Client: My target is a bacterial FeS cluster biogenesis domain-containing protein, and my binder is a nanobody.

Target sequence: MFGLTTDEVKVTAAAREHLKRVVGGHAGLRLMILKGKGCGGNEYDLRGVTNDTIDPTDDRLEVEEGLTIFIPKTDVLMLFGTTIDYVEDSVGNRRIEIINPNEKGKCGCGLSVSF

Starting nanobody: QVQLQESGGGLVQAGGSLTLSCAVSGLTFSIYGMGWFRQAPGKEREFVAAISSKGGETYYTDSVKGRFTISRDNAKNTVFLQMNSLKPEDTAVYYCAASSFEGPGGLRDADAPLYWGQGTQVTVSS

Co-folded model of the target and the binder:
Amino acid sequence: MFGLTTDEVKVTAAAREHLKRVVGGHAGLRLMILKGKGCGGNEYDLRGVTNDTIDPTDDRLEVEEGLTIFIPKTDVLMLFGTTIDYVEDSVGNRRIEIINPNEKGKCGCGLSVSF
Amino acid sequence: QVQLQESGGGLVQAGGSLTLSCAVSGLTFSIYGMGWFRQAPGKEREFVAAISSKGGETYYTDSVKGRFTISRDNAKNTVFLQMNSLKPEDTAVYYCAASSFEGPGGLRDADAPLYWGQGTQVTVSS
């Protein structure tokens, strides 16, 4: 696979602001699709990456200074066209929302996805 | 989608106790560090307590050490804050938070939590 740009995986202004604070001085965040999760079979995972935990085979999205998103090569095609947003839900929780045009559906609870 | 739902807040007299709970869904709970933060009126949100993903390491801000205990039940995807010997200065909205990093240090000042709950009000009267 080849490198990603913000035209291929988008990060909204709200998400950039939040995720830069989450990253702090660390290497970035890793966006993955976890298999075997929930009724939809898959879940997104967004996990911190330190300098010691960088996987050199990951594709890198250099969103802006202080925010790099790492994506495993095996997940890149399924995440193409995705927007990462930071939203407040109907009960007031603040969360990262993954808006991915490649999804075929979500579980009834909305917590897992199918492709 | 990730949800963090706090409960257990309320009004209590000084010297009393409360147990806060936070039910977590939409993530693999056992690999996330968890924490509690609080925000008093007119103040910035401040760190209260954190617990590592496996529960083996805990950290507390100095003002609550010996009075508050953080714990978690990974089978129930729940994190708890037992608050004893409550003081009026503990009055705040308490927020559950999940870290993107497994290490307990990632929940303090350097790494803003990735996910936040709505908050639950704790009011301690004198």
């Amino acid at each position: 696979m080849f490198g990603l740009t913000t035209d291929e995986v988008k990060v909204t202004a709200a998400a950039r602001e939040h995720l830069k604070r989450v990253v702090g001085g660390h290497a970035g965040l890793r966006l993955m699709i976890l298999k075997g999760k929930g009724c939809g079979g898959n879940e997104y995972d967004l996990r911190g990456v330190t300098n010691d935990t960088i996987d050199p085979t990951d594709d890198r999205l250099e969103v802006e200074e202080g925010l790099t998103i790492f994506i495993p090569k095996t997940d890149v095609l399924m995440l193409f066209g995705t927007t990462i947003d930071y939203v407040e839900d109907s009960v007031g929780n603040r969360r990262i929302e993954i808006i991915n045009p490649n999804e075929k559906g979500k579980c009834g609870c909305g917590l897992s996805v199918s492709f | 989608q990730v949800q963090l739902q706090e409960s257990g807040g309320g009004l209590v007299q000084a010297g009393g106790s409360l147990t806060l709970s936070c039910a977590v869904s939409g993530l693999t709970f056992s690999i996330y560090g968890m924490g509690w933060f609080r925000q008093a009126p007119g103040k910035e949100r401040e760190f209260v307590a954190a617990i590592s993903s496996k529960g083996g390491e805990t950290y507390y801000t100095d003002s609550v050490k010996g009075r508050f205990t953080i714990s978690r039940d990974n089978a129930k995807n729940t994190v708890f804050l037992q608050m004893n010997s409550l003081k009026p200065e503990d009055t705040a909205v308490y927020y559950c938070a999940a870290s993107s990093f497994e290490g307990p240090g990632g929940l303090r000042d350097a790494d803003a939590p990735l996910y936040w709950g709505q908050g639950t009000q704790v009011t301690v009267s004198s």

Where is the site?

Consultant: It spans a target helix carrying H18, R21 and V22, the loop residue H26, and strands including E43 to V49 and R95 to I98. Numbering is sequential along each chain, with no antibody scheme. Every structure and outcome here is computed by structure prediction, and none is measured.

Client: What does S100L do in the nanobody's CDR3?

Consultant: S100 only grazes target L46, R47 and G48. With leucine, predicted affinity decreases sharply. The mutant has no reliable pose, so I can only infer that a branched side chain is too large this close to the strand.

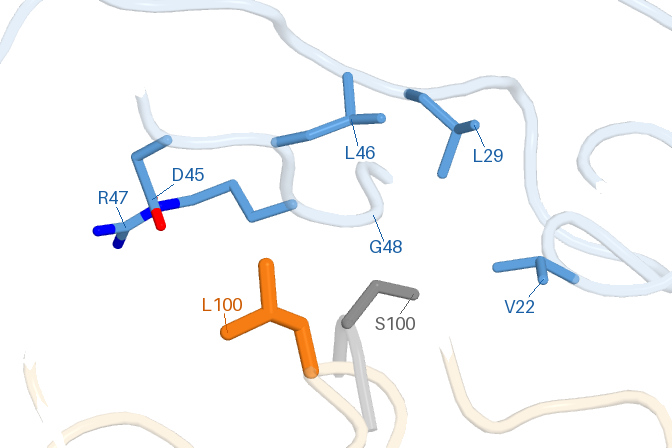
S100L beside target L46, R47 and G48, with the old side chain gray, the new one orange and target residues blue. The close-ups each come from a single predicted structure, whose polar contacts are dashed; the text goes by what most predictions agree on, which may be fewer bonds.

Client: What about F101Y/Y115T?

Consultant: Both are in CDR3: F101 rests against target V22, H26, G48 and T50, and Y115 against target I96. The pair is predicted to destabilize the complex severely. No dependable pose emerges, and either the added hydroxyl at 101 or the lost ring at 115 could be responsible.

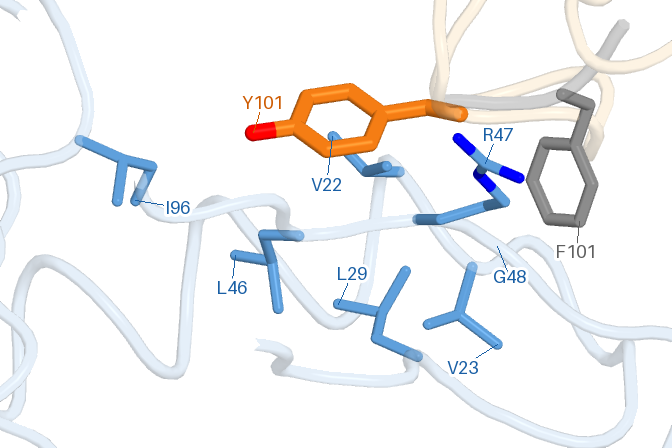
F101Y among target V22, L46, R47 and G48.

Client: And Y115V alone?

Consultant: This replaces the ring lying on target I96, and predicted affinity decreases. The binder's placement becomes uncertain. Valine is hydrophobic but may be too short to cover that isoleucine as tyrosine does.

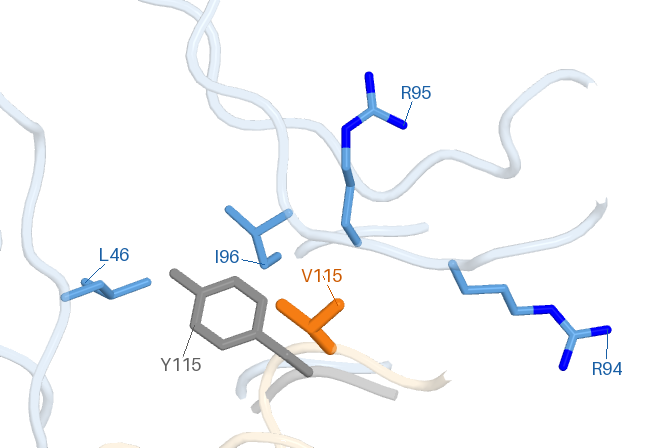
Y115V near target R95 and I96.

Client: How does A112D fare?

Consultant: A112, in CDR3, brushes R21 and V22 on the target helix. Aspartate is predicted to destabilize the complex. There is no trustworthy pose to inspect, but placing a charge beside the valine may cost more than the arginine repays.

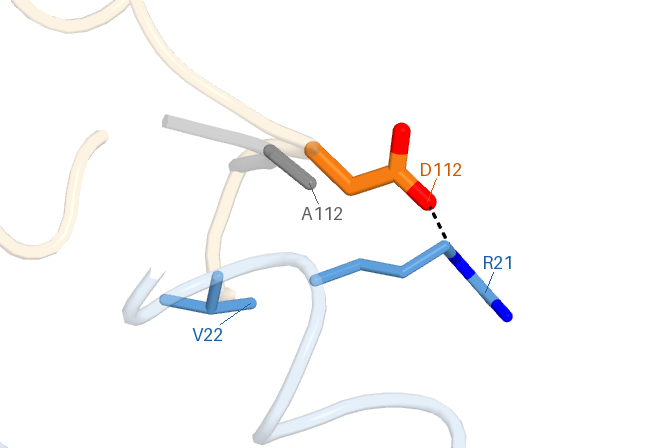
A112D beside target R21 and V22.

Client: What happens with S100D?

Consultant: The serine lightly touches target L46, R47 and G48. Replacing it brings a large decrease in predicted affinity, with no settled pose. A carboxylate is probably hard to accommodate against the strand, where it would have to shed water.

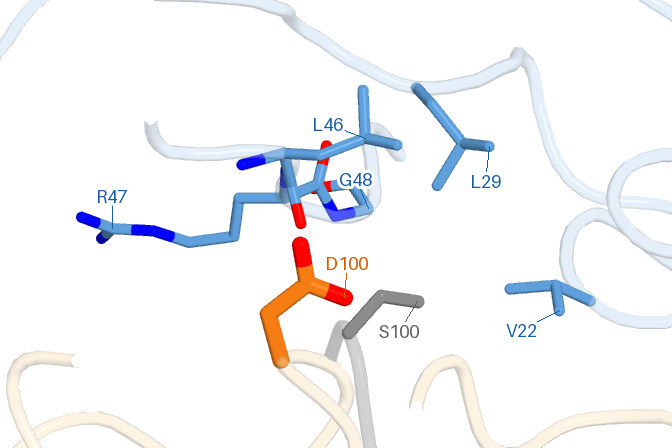
S100D laid onto the earlier design's pose, near target L46, R47 and G48.

Client: And D111L?

Consultant: D111, also in CDR3, makes marginal contact with target R21 and V22. Predicted affinity decreases. Without a reliable pose the cause is unclear, though this spot may suit a polar side chain.

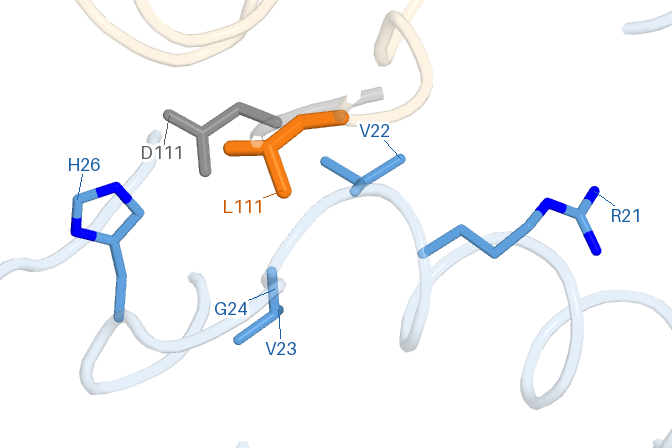
D111L near target R21, V22 and H26.

Client: What does A110Y do?

Consultant: A110 in CDR3 has no consistent contact with the target. Tyrosine is predicted to destabilize the complex and leaves the pose uncertain. The contacts don't explain this; a large ring might disturb the loop's shape.

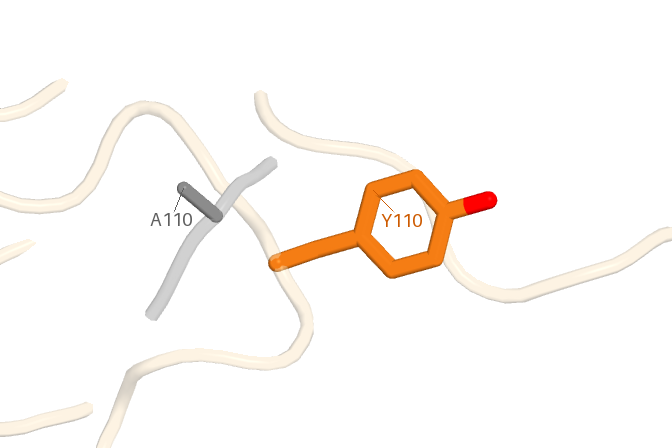
A110Y laid onto the earlier design's pose, with no target residue close enough to draw.

Client: How about I31W/F101M?

Consultant: I31 in CDR1 leans on target R47, while F101 meets target V22, H26, G48 and T50. Predicted affinity decreases steeply, so the starting design remains the current lead. No convincing pose appears, and I can't separate tryptophan's bulk from the loss of the flat phenyl ring.

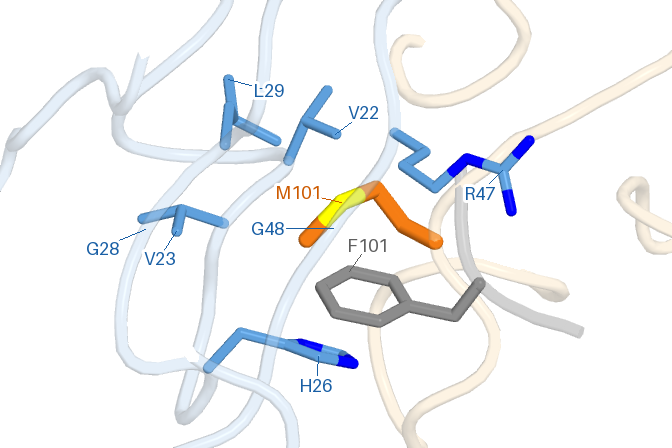
F101M among target V22, H26 and G48.

Client: What comes of G103D/A112F?

Consultant: In CDR3, G103 has no lasting target contact, and A112 skims target R21 and V22. Together the changes are predicted to stabilize the complex, making this mutant the current lead. F112 lies against target H18, R21 and V22, although binder F101 gives up V22. D103 still has no steady partner. Covering the helix with a ring is a plausible reason, but neither change is tested alone.

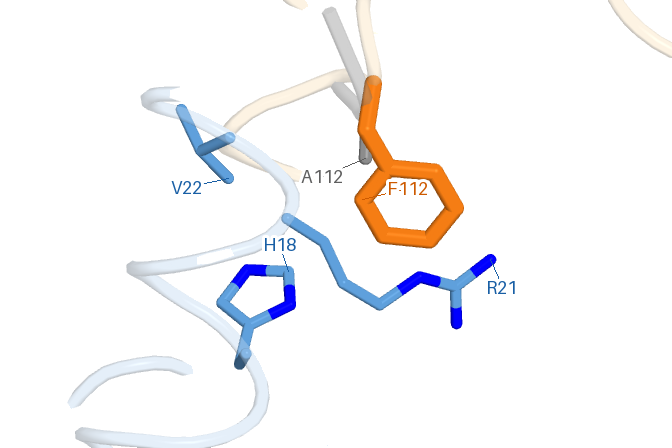
A112F beside target H18, R21 and V22.

Client: What does S100A do on that background?

Consultant: In the current lead, S100 forms a backbone-to-backbone hydrogen bond with target G48. Predicted affinity increases with alanine, and the change is carried forward. The bond persists, since it needs no side chain. Given the leucine and aspartate results, I infer a tight space that suits a small residue and has little use for a hydroxyl.

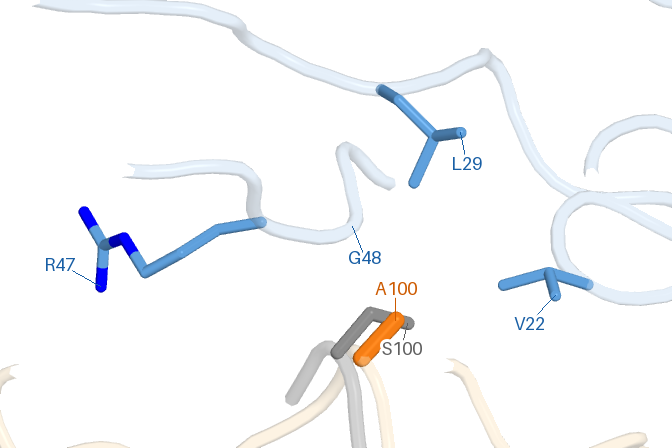
S100A near target V22, L29, R47 and G48.

Client: And G26S/T28S in CDR1?

Consultant: Binder G26 grazes target E43, Y44 and L111, and T28 grazes target L34 and K37. Predicted affinity is essentially unchanged, so the pair is not kept. S28 hydrogen-bonds to target D45, S26 brushes target E43, and binder L27 settles against target K37 and E43. New polar contacts may simply replace equally good ones with water.

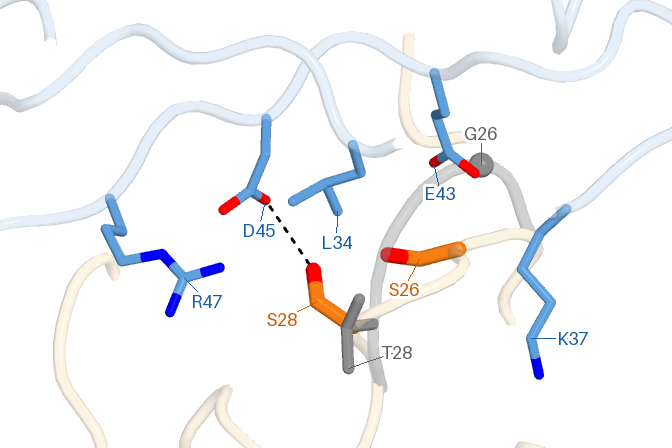
G26S/T28S near target L34, K37, E43 and D45.

Client: What about P113Y?

Consultant: P113 in CDR3 is in faint contact with target H18 and V22. This mutant is predicted to destabilize the complex. Tyrosine touches them just as lightly, while binder F112 loses its packing on target H18 and R21. Binder D111 gains a salt bridge to R21 and F101 reaches target V23, apparently without compensating. Proline's rigidity may position its neighbour on the helix.

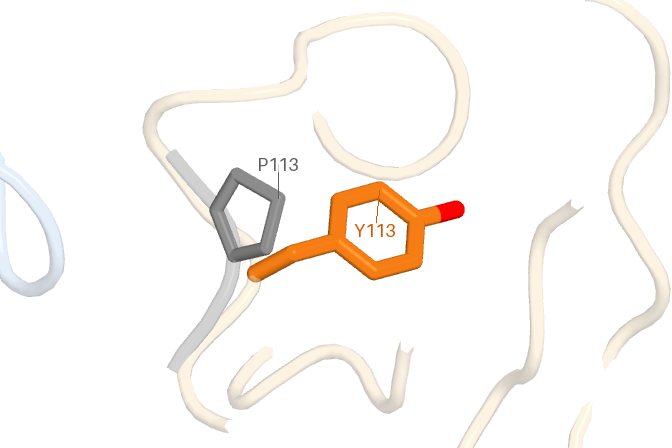
P113Y, with no target residue near enough to be drawn.

Client: How does I31Y turn out?

Consultant: I31 sits against target R47. With tyrosine, predicted affinity increases, and this becomes the current lead. Y31 keeps R47 and also reaches target L34, while binder T28 gains a hydrogen bond to target K37. The longer, flat side chain probably spans the leucine and arginine better than isoleucine can.

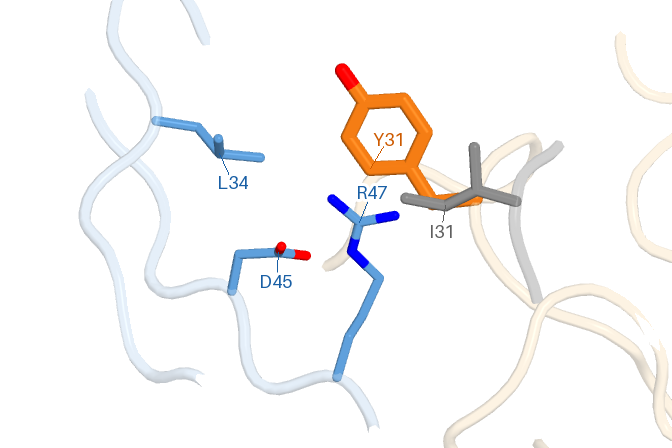
I31Y beside target L34, D45 and R47.

Client: What is the effect of F101N/D111S?

Consultant: F101 now contacts target H26, G48 and T50, and D111 hydrogen-bonds to that same histidine. The pair is predicted to destabilize the complex greatly. The pose shifts: N101 meets target R95 and bonds to the backbone of target I96, while S111 lies on target D45. Binder T28 loses target K37, and F112 loses target V22. Removing both partners of H26 may unmoor the loop, though neither change can be blamed alone.

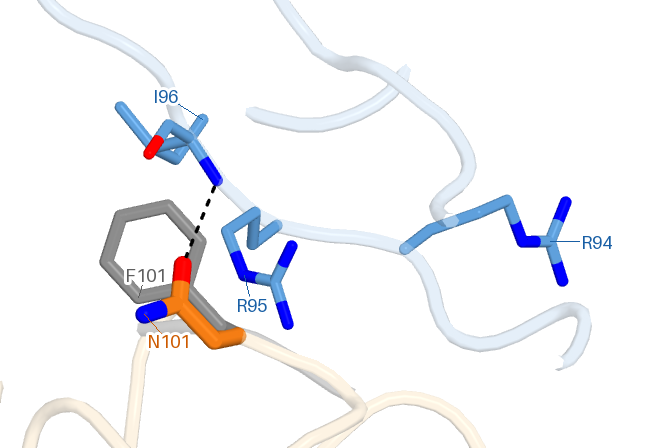
F101N near target R94, R95 and I96, with the old binder laid onto the new pose.

Client: And F101W?

Consultant: The phenyl ring being replaced rests on target H26, G48 and T50. Predicted affinity decreases. W101 keeps those contacts and adds target V49; the CDR1 backbone also bonds to target E43, and Y115 reaches target R95. However, binder D111 loses its bond to target H26, and L114 leaves target I96. The larger ring may displace the rest of CDR3, so extra contacts need not mean a better fit.

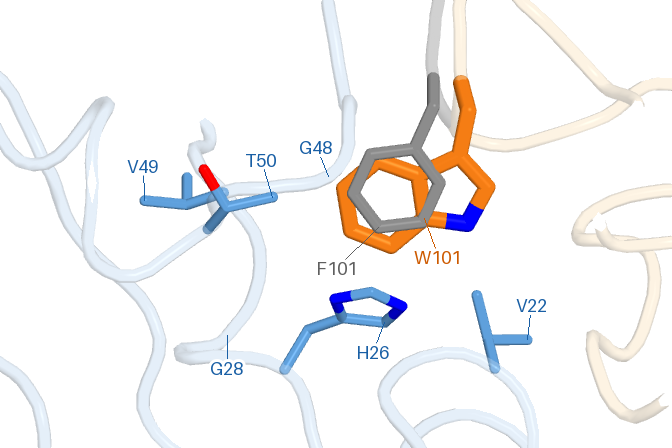
F101W among target H26, G48, V49 and T50.

Client: What happens with Y32I/F112K?

Consultant: Y32 in CDR1 hydrogen-bonds to target D45 and the backbone of target L46, and lies against target R47. F112 covers target H18, R21 and V22. A large decrease in predicted affinity follows. I32 has no steady contact, and K112 only skims target R21, V22 and G24. Binder T28 and D111 lose their hydrogen bonds, and L114 loses target I96. Isoleucine lacks tyrosine's hydroxyl, and lysine brings a positive charge near an arginine; either or both could matter.

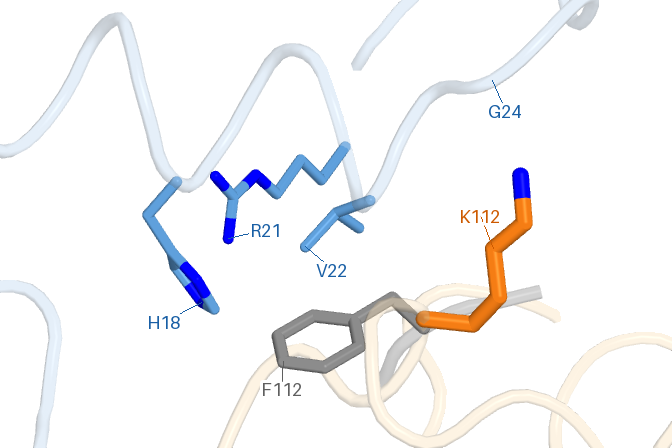
F112K near target H18, R21, V22 and G24.

Client: How about F112N?

Consultant: This removes the ring from target H18, R21 and V22. Predicted affinity stays about level, and the current lead keeps phenylalanine. N112 hydrogen-bonds to the side chain and backbone of H18, makes a backbone-to-backbone bond with R21, and still lies against R21 and V22. Elsewhere, binder F101 gains target V49, while T28 and D111 lose their hydrogen bonds. Polar bonding to the helix can apparently substitute for aromatic packing.

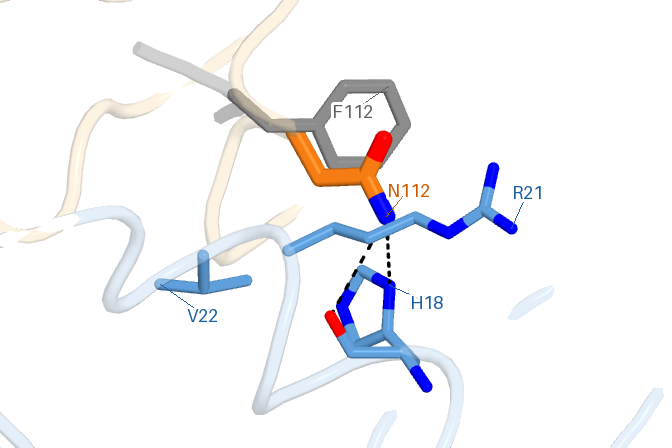
F112N beside target H18, R21 and V22.

Client: What does P113E do?

Consultant: The proline just brushes target H18 and V22. Glutamate is predicted to destabilize the complex severely. Its own contacts are equally faint, but binder F112 comes off target H18 and V22, and D111 trades its bond to target H26 for packing on target R21. As with tyrosine here, the neighbours suffer, suggesting that proline shapes the loop.

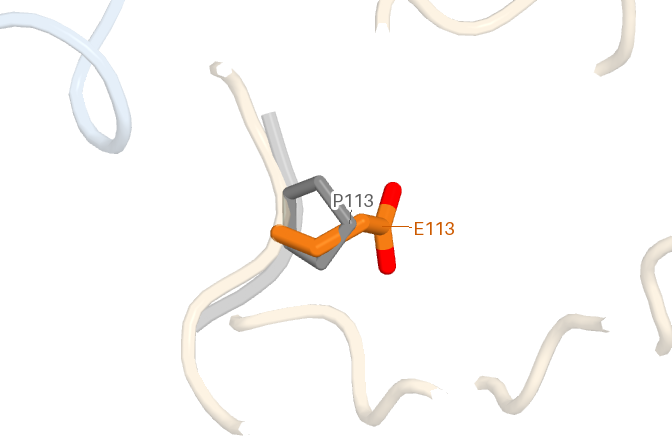
P113E, with no target residue close enough to appear.

Client: Which design is best overall?

Consultant: The one carrying I31Y/S100A/G103D/A112F. Its predicted affinity is far above the starting design's, and its interface is modelled with confidence.

Final nanobody: QVQLQESGGGLVQAGGSLTLSCAVSGLTFSYYGMGWFRQAPGKEREFVAAISSKGGETYYTDSVKGRFTISRDNAKNTVFLQMNSLKPEDTAVYYCAASAFEDPGGLRDADFPLYWGQGTQVTVSS

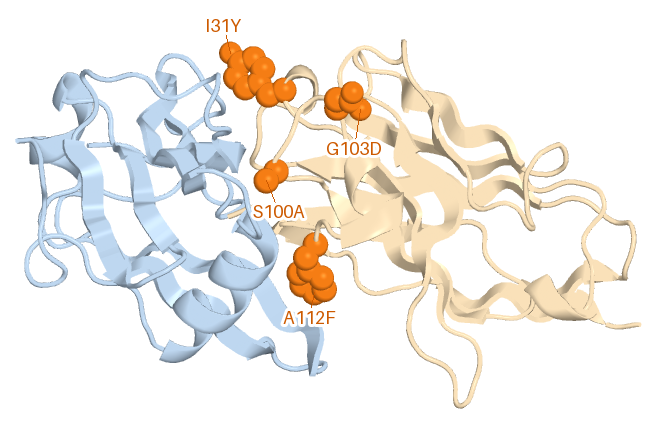
The whole final complex, with the target pale blue, the binder pale orange and side chains that differ from the start as orange spheres.

Client: So what does this target want from a binder?

Consultant: The predictions favor aromatic side chains along the target strand around R47. Binder Y31 spans target L34 and R47, Y32 bonds to target D45 and L46, and F101 fits against target H26, G48 and T50, where tryptophan does less well. Binder position 100 is best kept tiny, with its backbone bonded to target G48.

On the target helix, they favor phenylalanine or asparagine at binder position 112, flanked by P113 and by D111, which bonds to target H26. Binder Y115 covers target I96. Binder L114 also packs against target V22, L46 and I96, and E102 forms a salt bridge with target R47, though no mutant tests either.

In the binder, the predictions argue against bulk or charge at 100, a large ring at 110, leucine at 111, probably charge at 112, a short side chain at 115, and replacing the proline at 113, however little of the target it touches.